Our target is a methylated-DNA--[protein]-cysteine S-methyltransferase from Gammaproteobacteria, a DNA repair protein that moves alkyl groups from damaged bases onto its own cysteine.

Here is the target: MDDEFAQQLYAWLAQVPAGHVVTYGQLAALIGRPQGARWVGHRLSRLPPGSGLPWHRVVNASGRSSLPLDKGGSNRQLRLLQREGVVATAGRVSLKRYRWQP

Here is the starting binder, a nanobody: EVQLLESGGGEVQPGGSLRLSCAASGFTFSNSINSWYRQAPGKQREWVSIILVNGELLYAESVKGRFTISRDNAKNTLYLQMSSLRAEDTAVYYCARQEPVDEDSGKPPFRYWGQGTLVTVKP

Computed backbone of the complex, before any changes:
Amino acid sequence: MDDEFAQQLYAWLAQVPAGHVVTYGQLAALIGRPQGARWVGHRLSRLPPGSGLPWHRVVNASGRSSLPLDKGGSNRQLRLLQREGVVATAGRVSLKRYRWQP
Amino acid sequence: EVQLLESGGGEVQPGGSLRLSCAASGFTFSNSINSWYRQAPGKQREWVSIILVNGELLYAESVKGRFTISRDNAKNTLYLQMSSLRAEDTAVYYCARQEPVDEDSGKPPFRYWGQGTLVTVKP
Repeated sequence: MDDEFAQQLYAWLAQVPAGHVVTYGQLAALIGRPQGARWVGHRLSRLPPGSGLPWHRVVNASGRSSLPLDKGGSNRQLRLLQREGVVATAGRVSLKRYRWQP
Repeated sequence: EVQLLESGGGEVQPGGSLRLSCAASGFTFSNSINSWYRQAPGKQREWVSIILVNGELLYAESVKGRFTISRDNAKNTLYLQMSSLRAEDTAVYYCARQEPVDEDSGKPPFRYWGQGTLVTVKP
């Protein structure tokens, strides 16, 4: 039995438009698990290869990447966001400006 | 020119079946995220079913077990087979195509929508 919450997570993530971001906590609330931000983070670190999902649009509550710096993941995420018009200053994106409010 | 055209909507009795089609031109459904959404009168548009780039299928809980999404790449057509239809399935159904994450793409990461096809399940 694959997790029904994971299916909903992927569906919500697929809906996040370019030029916007969401937080792990926001996704957790959208799937009906408002205390599940850590679970969301774990699930997103294990996205199926080749899904095409816009994982880069998910940031933490401070507007920062939670991906490891030593593997280049944070830099890759911020580069993808910048190409979509989401600008980071000192590694932080403005949630006030860029947060998706479905 | 990119176009999505839904067809197959209509009126049906409760418990009935319909098959919706979405023909694409100007792009292919392969290598993209493909989905069906619906919007009932007075309600927000909601997702119904999604095919991810890798072929993984997602269904909203309200339609799971009753609806089946599929894609025919040779015909460049997305399908939604609906069965065991209920009054609450009455809505305009839209297909959508979204480009996947691609670091070297020069294309805008668009989601394209069709114009919709009406499904009415009689009370």

Numbering runs sequentially along each chain, without an antibody scheme. The target's site includes a helix bearing Tyr10 to Gln15, a loop from Pro48 to Leu53, and a helical face carrying Arg76, Leu80 and Arg83. The nanobody meets it with its framework and two loops, CDR2 and CDR3. Every structure and binding outcome here is computed, not measured.

We compare each variant with the best design so far, the template. Substituted residues always belong to the binder, and the residues they touch belong to the target.

## Variant 1: Val101 and Arg111

We begin in CDR3, with proline in place of Val101 and aspartate in place of Arg111. The valine rests against target Pro54, His56 and Leu80; the arginine contacts Gln15 and hydrogen-bonds to the Ala14 backbone. This pair, compared with the starting design, is predicted to enhance affinity greatly, and it becomes our template.

Pro101 keeps Pro54 and His56, while Asp111 only grazes Pro17. The binder's Ser105 gains a backbone hydrogen bond to target Arg83. Proline may stiffen the loop in a useful shape, but we cannot credit either substitution alone.

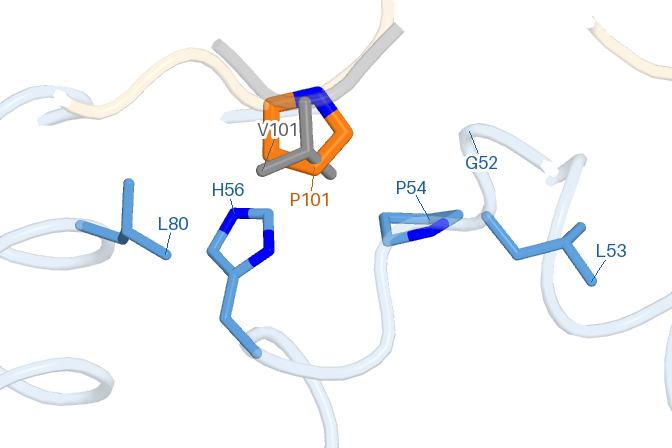
Proline (orange) in place of Val101 (gray), with target Gly52, Leu53, Pro54, His56 and Leu80 in blue. Here and below, any dashes link polar atoms that lie close in one sampled model; a bond that most other predictions lack is treated as absent in the text.

## Variant 2: Glu103 and Pro109

Now take proline in place of Glu103 and methionine in place of Pro109, which touches target Glu84. The glutamate lies against Arg76 and Leu80, forms a salt bridge with Arg76, and bonds through its backbone to Arg83. Relative to the template, the predicted association is far weaker, so we keep neither.

Met109 still touches Glu84, and Pro103 retains Leu80 and Arg83. The salt bridge is gone, a plausible cost on this positively charged face.

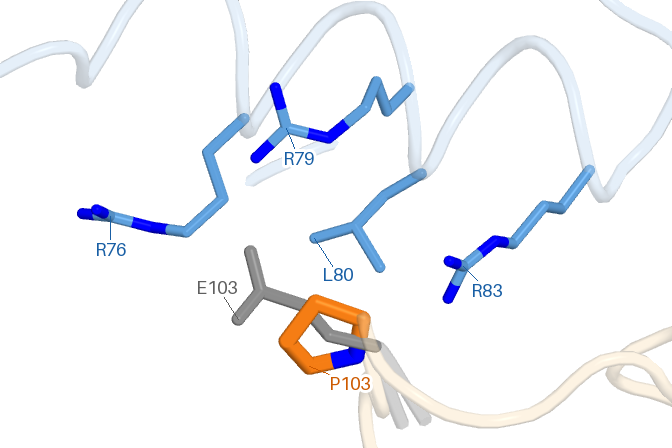
Proline in place of Glu103, with target Arg76, Arg79, Leu80 and Arg83.

## Variant 3: Glu56 and Glu103

Here we have phenylalanine in place of Glu56, which brushes target Tyr10 and Pro48, and glutamine in place of Glu103, the partner of Arg76. In this variant, the binder's modelled hold is weaker, and the template stands.

Phe56 only skims Tyr10, and Gln103 keeps just a faint contact with Arg83. Glutamine has roughly glutamate's shape without its charge, which suggests that the charge matters.

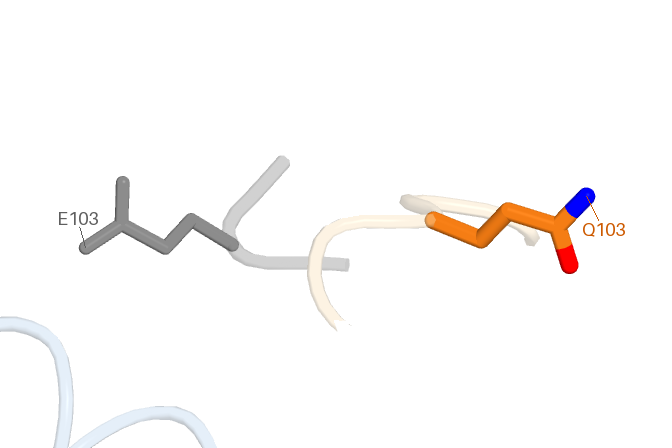
Glutamine in place of Glu103, with the old binder laid onto the new pose and no target residue near enough to draw.

## Variant 4: Glu56 and Gln98

Next come methionine in place of Glu56, at the edge of target Tyr10 and Pro48, and lysine in place of Gln98, which hydrogen-bonds to the Ala14 backbone. The pair is predicted to enhance affinity over the template, and we carry both forward.

Met56 settles against Tyr10 and Pro48, while Lys98 loses the hydrogen bond and only brushes Ala14 and Gln15. A flexible, nonpolar chain probably suits those two rings better than a carboxylate does, though the lysine may contribute.

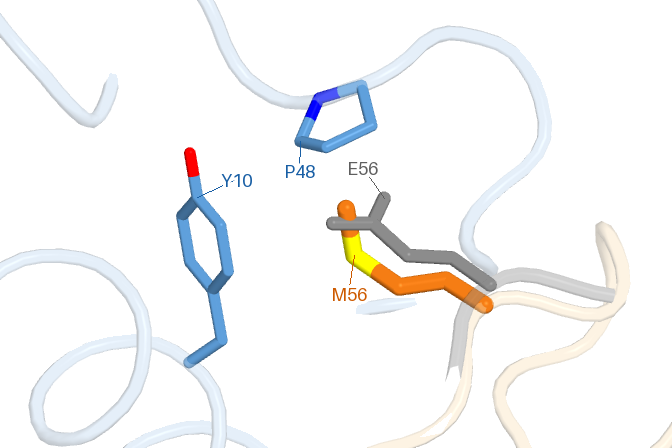
Methionine in place of Glu56, with target Tyr10 and Pro48.

## Variant 5: Glu103 and Pro109

On this new template we revisit proline in place of Glu103 and methionine in place of Pro109. The old residues still meet target Arg76, Leu80 and Arg83, and Glu84, respectively. Relative to the template, the substitutions weaken the computed association and are dropped.

Pro103 touches Arg76 and keeps the backbone bond, Met109 adds His56, and binder Lys98 gains hydrogen bonds to the Ala14 and Gln15 backbones. Apparently these gains cannot replace the salt bridge.

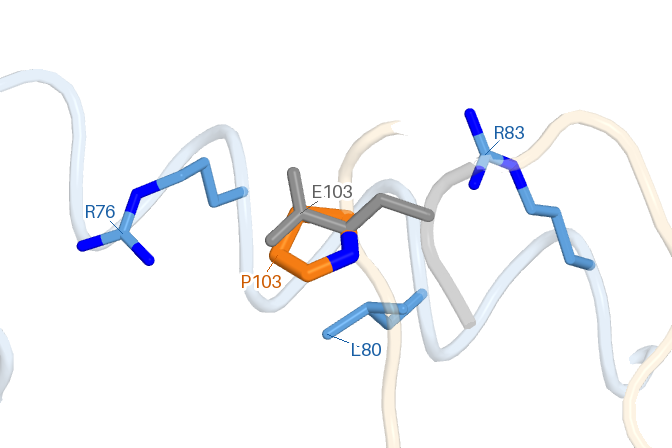
Proline in place of Glu103, with target Arg76, Leu80 and Arg83.

## Variant 6: Leu52 and Ser105

Consider phenylalanine in place of Leu52, which sits against target Ser51 and Leu53, and glycine in place of Ser105, whose backbone bonds to Arg83. Here the binder's predicted hold is far weaker, and we retain the template.

Gly105 keeps its bond, and Phe52 even adds Tyr10 and Ala14. However, binder Ile33 loses Leu53, and binder Trp47 loses Gln15. The larger ring may displace its neighbors, and glycine may loosen CDR3.

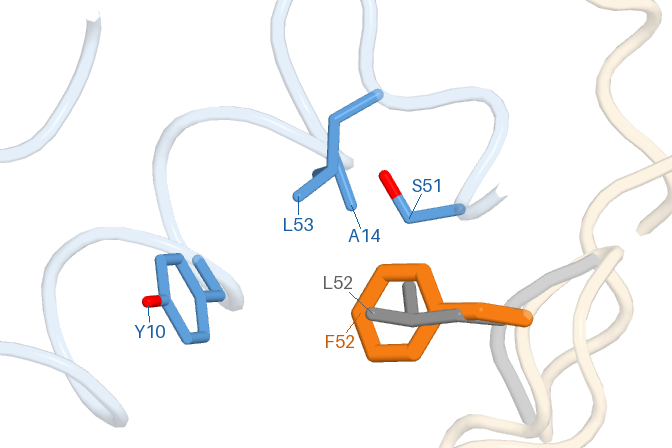
Phenylalanine in place of Leu52, with target Tyr10, Ala14, Ser51 and Leu53.

## Variant 7: Glu99 and Glu103

This variant has proline in place of both Glu99, which has no lasting target contact, and Glu103, which pairs with Arg76. Compared with the template, it is predicted to reduce affinity sharply, and we set it aside.

No reliable bound arrangement emerges, so we cannot read new contacts. Besides removing two charges, the prolines might distort CDR3.

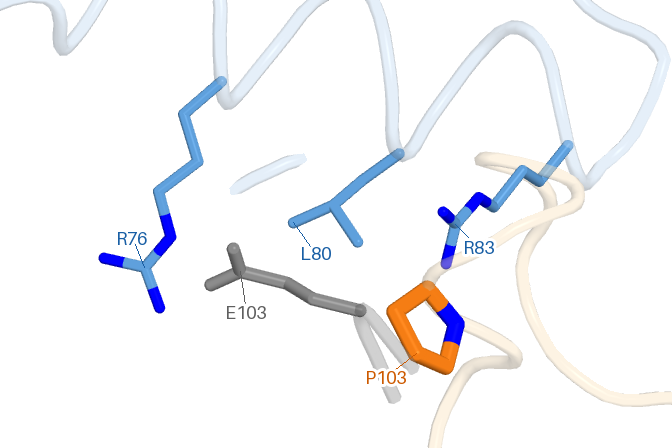
Proline in place of Glu103, laid onto the template's pose beside target Arg76, Leu80 and Arg83.

## Variant 8: Leu57 and Asp104

Now we have threonine in place of Leu57, which makes no consistent contact, and asparagine in place of Asp104, which grazes target Arg83. Relative to the template, the modelled association is about the same, and the template stays.

Both new residues behave like their predecessors, and binder Ile50 picks up Ala14. These peripheral positions seem to tolerate the changes.

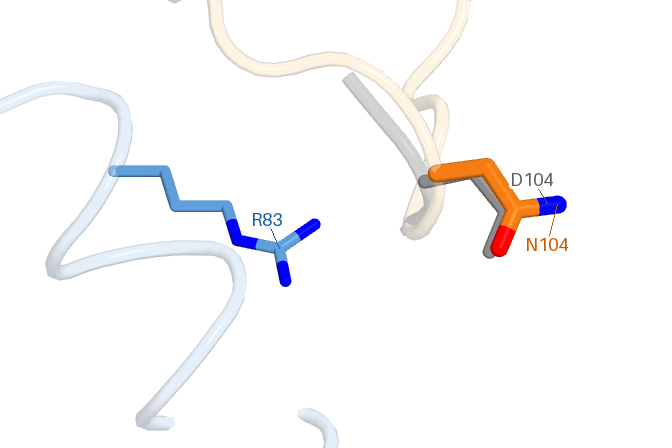
Asparagine in place of Asp104, with target Arg83.

## Variant 9: Leu52 and Glu103

Take phenylalanine in place of Leu52, beside target Ser51 and Leu53, with asparagine in place of the salt-bridging Glu103. The binder's expected hold is much weaker, so neither is kept.

Phe52 adds Tyr10, but Asn103 leaves Arg76 and Leu80 and scarcely reaches Arg83. Binder Asp102 also loses its backbone bond to Arg83. CDR3 appears to lose its anchorage, although the ring may share the blame.

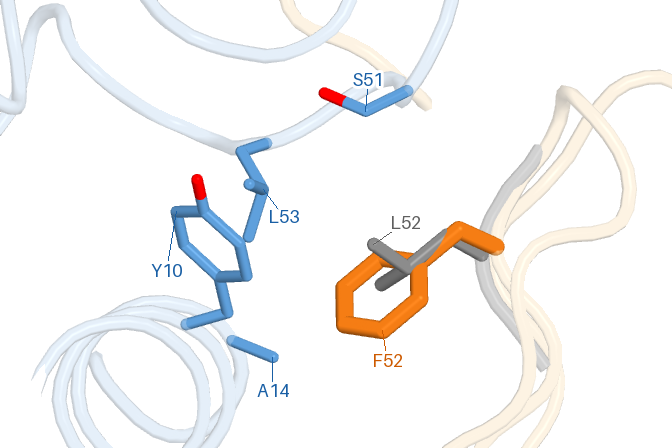
Phenylalanine in place of Leu52, beside target Tyr10, Ala14, Ser51 and Leu53.

## Variant 10: Val53 and Asn54

In CDR2 we have leucine in place of Val53 and aspartate in place of Asn54. The valine touches target Ser51 and Gly52, bonding backbone to backbone with Ser51. The asparagine touches Gly50 and Ser51, bonds likewise with Gly50, and gives a hydrogen bond to the Pro49 backbone. This pair is predicted to reduce affinity greatly, leaving the template unchanged.

Leu53 keeps valine's contacts, but Asp54 loses the Pro49 bond, and binder Ile33, Met56 and Pro100 lose contacts too. A likely reason is that aspartate, unlike asparagine, cannot donate a side-chain hydrogen bond to a carbonyl.

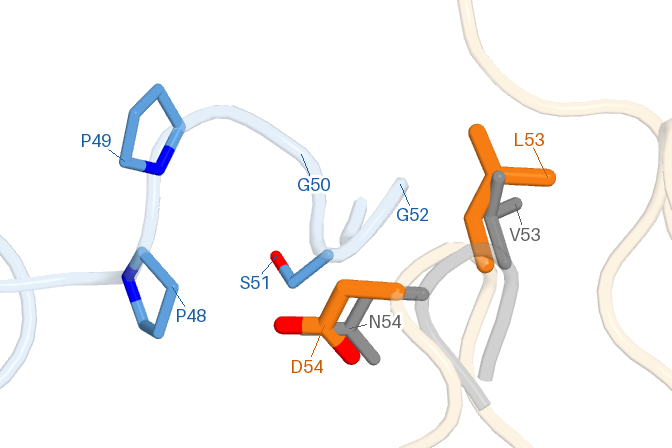
Aspartate in place of Asn54 and leucine in place of Val53, with target Pro48 through Gly52.

## Variant 11: Met56 and Glu103

Next are isoleucine in place of Met56, which lies on target Tyr10 and Pro48, and tryptophan in place of Glu103, on the Arg76 face. Relative to the template, they weaken the predicted association and are discarded.

Ile56 reaches only Pro48, and Trp103 keeps Leu80 and the Arg83 bond but loses Arg76. Isoleucine may lack the reach, and bulk seems a poor substitute for charge.

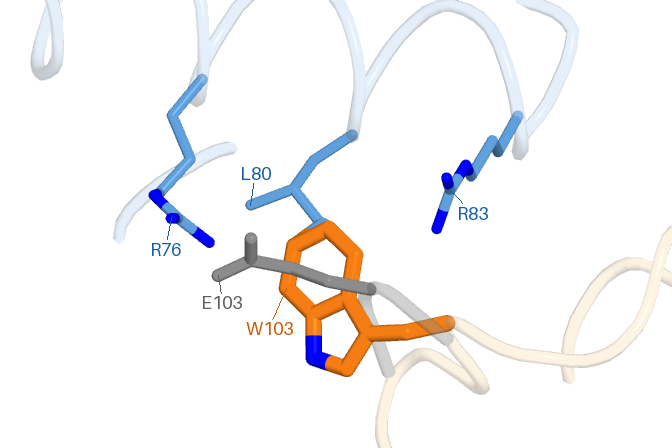
Tryptophan in place of Glu103, with target Arg76, Leu80 and Arg83.

## Variant 12: Leu52 and Asn54

Here we put tryptophan in place of Leu52 and tyrosine in place of Asn54, both of which contact the target loop around Ser51. The binder's computed hold is far weaker, and we stay with the template.

The complex is too uncertain for us to assign contacts. Two large rings may simply crowd that loop.

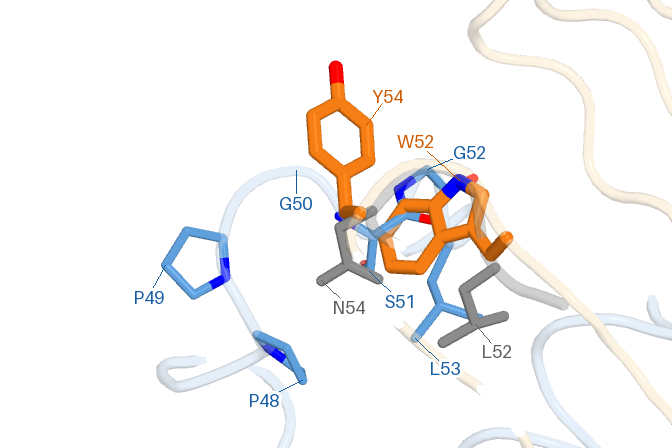
Tyrosine in place of Asn54 and tryptophan in place of Leu52, laid onto the template's pose beside target Pro48 through Leu53.

## Variant 13: Ile50 and Glu99

Consider threonine in place of Ile50, which rests on target Ala11, and alanine in place of Glu99, which has no regular partner. Compared with the template, these are predicted to reduce affinity severely, and neither survives.

Again we have no dependable placement. Threonine may spoil a nonpolar contact, or Glu99 may support CDR3 indirectly; the contacts cannot tell us.

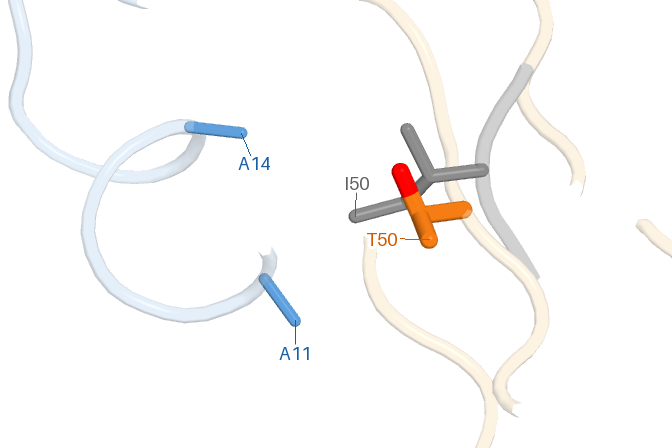
Threonine in place of Ile50, with target Ala11 and Ala14.

## Variant 14: Asn54 and Glu99

Now take tyrosine in place of Asn54, the donor to target Pro49, and arginine in place of Glu99, which lacks a steady contact. Relative to the template, the modelled association weakens greatly, so both are dropped.

Tyr54 touches Pro48, Gly50 and Ser51 without asparagine's hydrogen bonds, binder Met56 loses Pro48, and Arg99 merely brushes Gly52. The missing bonds are a plausible cause.

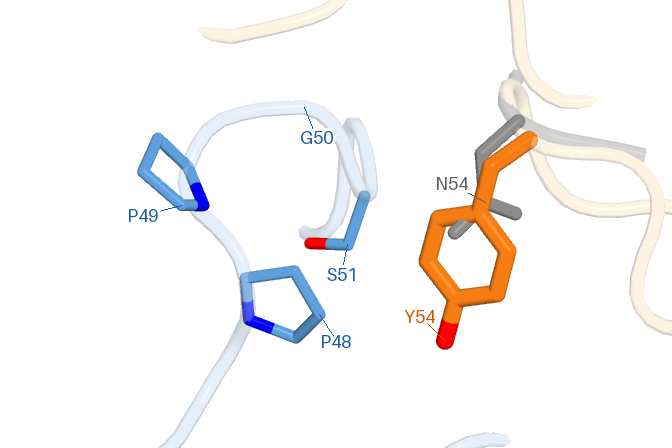
Tyrosine in place of Asn54, with target Pro48 through Ser51.

## Variant 15: Val53 and Pro108

This time we have aspartate in place of both Val53, against target Ser51 and Gly52, and Pro108, which skims Arg83 and Glu84. The binder's predicted hold is much weaker, and the template remains.

Asp53 keeps Ser51 but loses Gly52, and Asp108 makes no stable contact. A charge may be unwelcome against the target loop, or removing proline may relax CDR3.

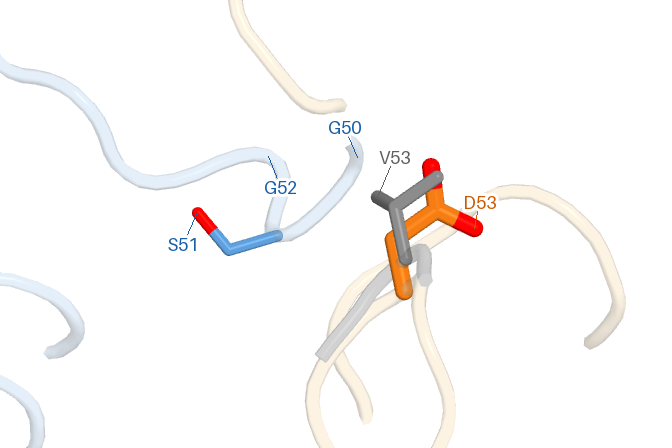
Aspartate in place of Val53, with target Gly50, Ser51 and Gly52.

## Variant 16: Asn54 and Met56

Here is phenylalanine in place of both Asn54, bonded to target Pro49 and Gly50, and Met56, on Tyr10 and Pro48. Compared with the template, the pair is predicted to reduce affinity greatly and is not kept.

Phe54 touches only Gly50, Phe56 finds no steady partner, and binder Leu52 and Val53 lose loop contacts. The rings seem unable to reproduce the close, hydrogen-bonded fit.

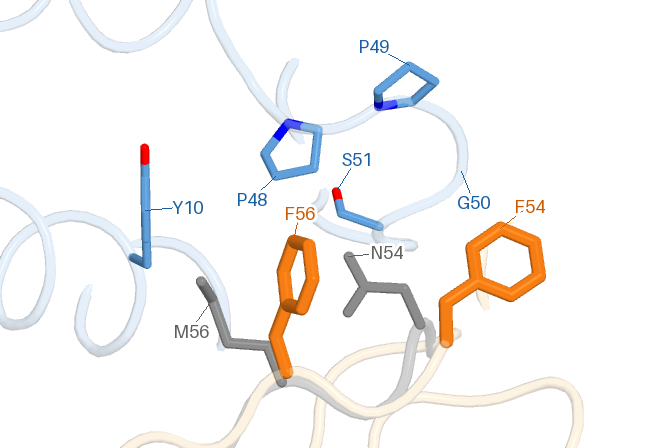
Phenylalanine in place of Asn54 and Met56, with target Tyr10 and Pro48 through Ser51.

## What the predictions favor

Our best design is variant 4, predicted to bind far better than the start. It carries methionine in place of Glu56, lysine in place of Gln98, proline in place of Val101 and aspartate in place of Arg111.

Here is its sequence: EVQLLESGGGEVQPGGSLRLSCAASGFTFSNSINSWYRQAPGKQREWVSIILVNGMLLYAESVKGRFTISRDNAKNTLYLQMSSLRAEDTAVYYCARKEPPDEDSGKPPFDYWGQGTLVTVKP

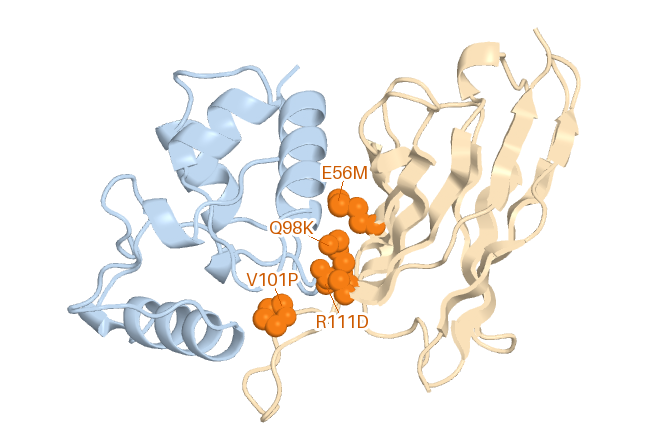
The final complex, with the target pale blue, the binder pale orange and side chains that differ from the start as orange spheres.

So what does this target want? Substitutions always came in pairs, so each preference is an inference. Against the target's Pro48 to Leu53 loop, the predictions favor a compact CDR2: modest nonpolar side chains at Leu52 and Val53, a small hydrogen-bond donor at Asn54, and flexible Met56 spanning target Tyr10 and Pro48. Binder Tyr37, Trp47, Ile50 and Leu58 cover the neighboring helix with aromatic and aliphatic surface.

In CDR3, they favor keeping Pro101 and a negative Glu103 facing target Arg76, with backbone bonds to Arg83 around it. They argue against aromatic rings at binder positions 52, 54 and 56, aspartate at 53 or 54, and neutral residues at 103. They also counsel caution at binder Glu99: it has no steady target contact, yet every variant that replaces it is predicted to bind far more weakly.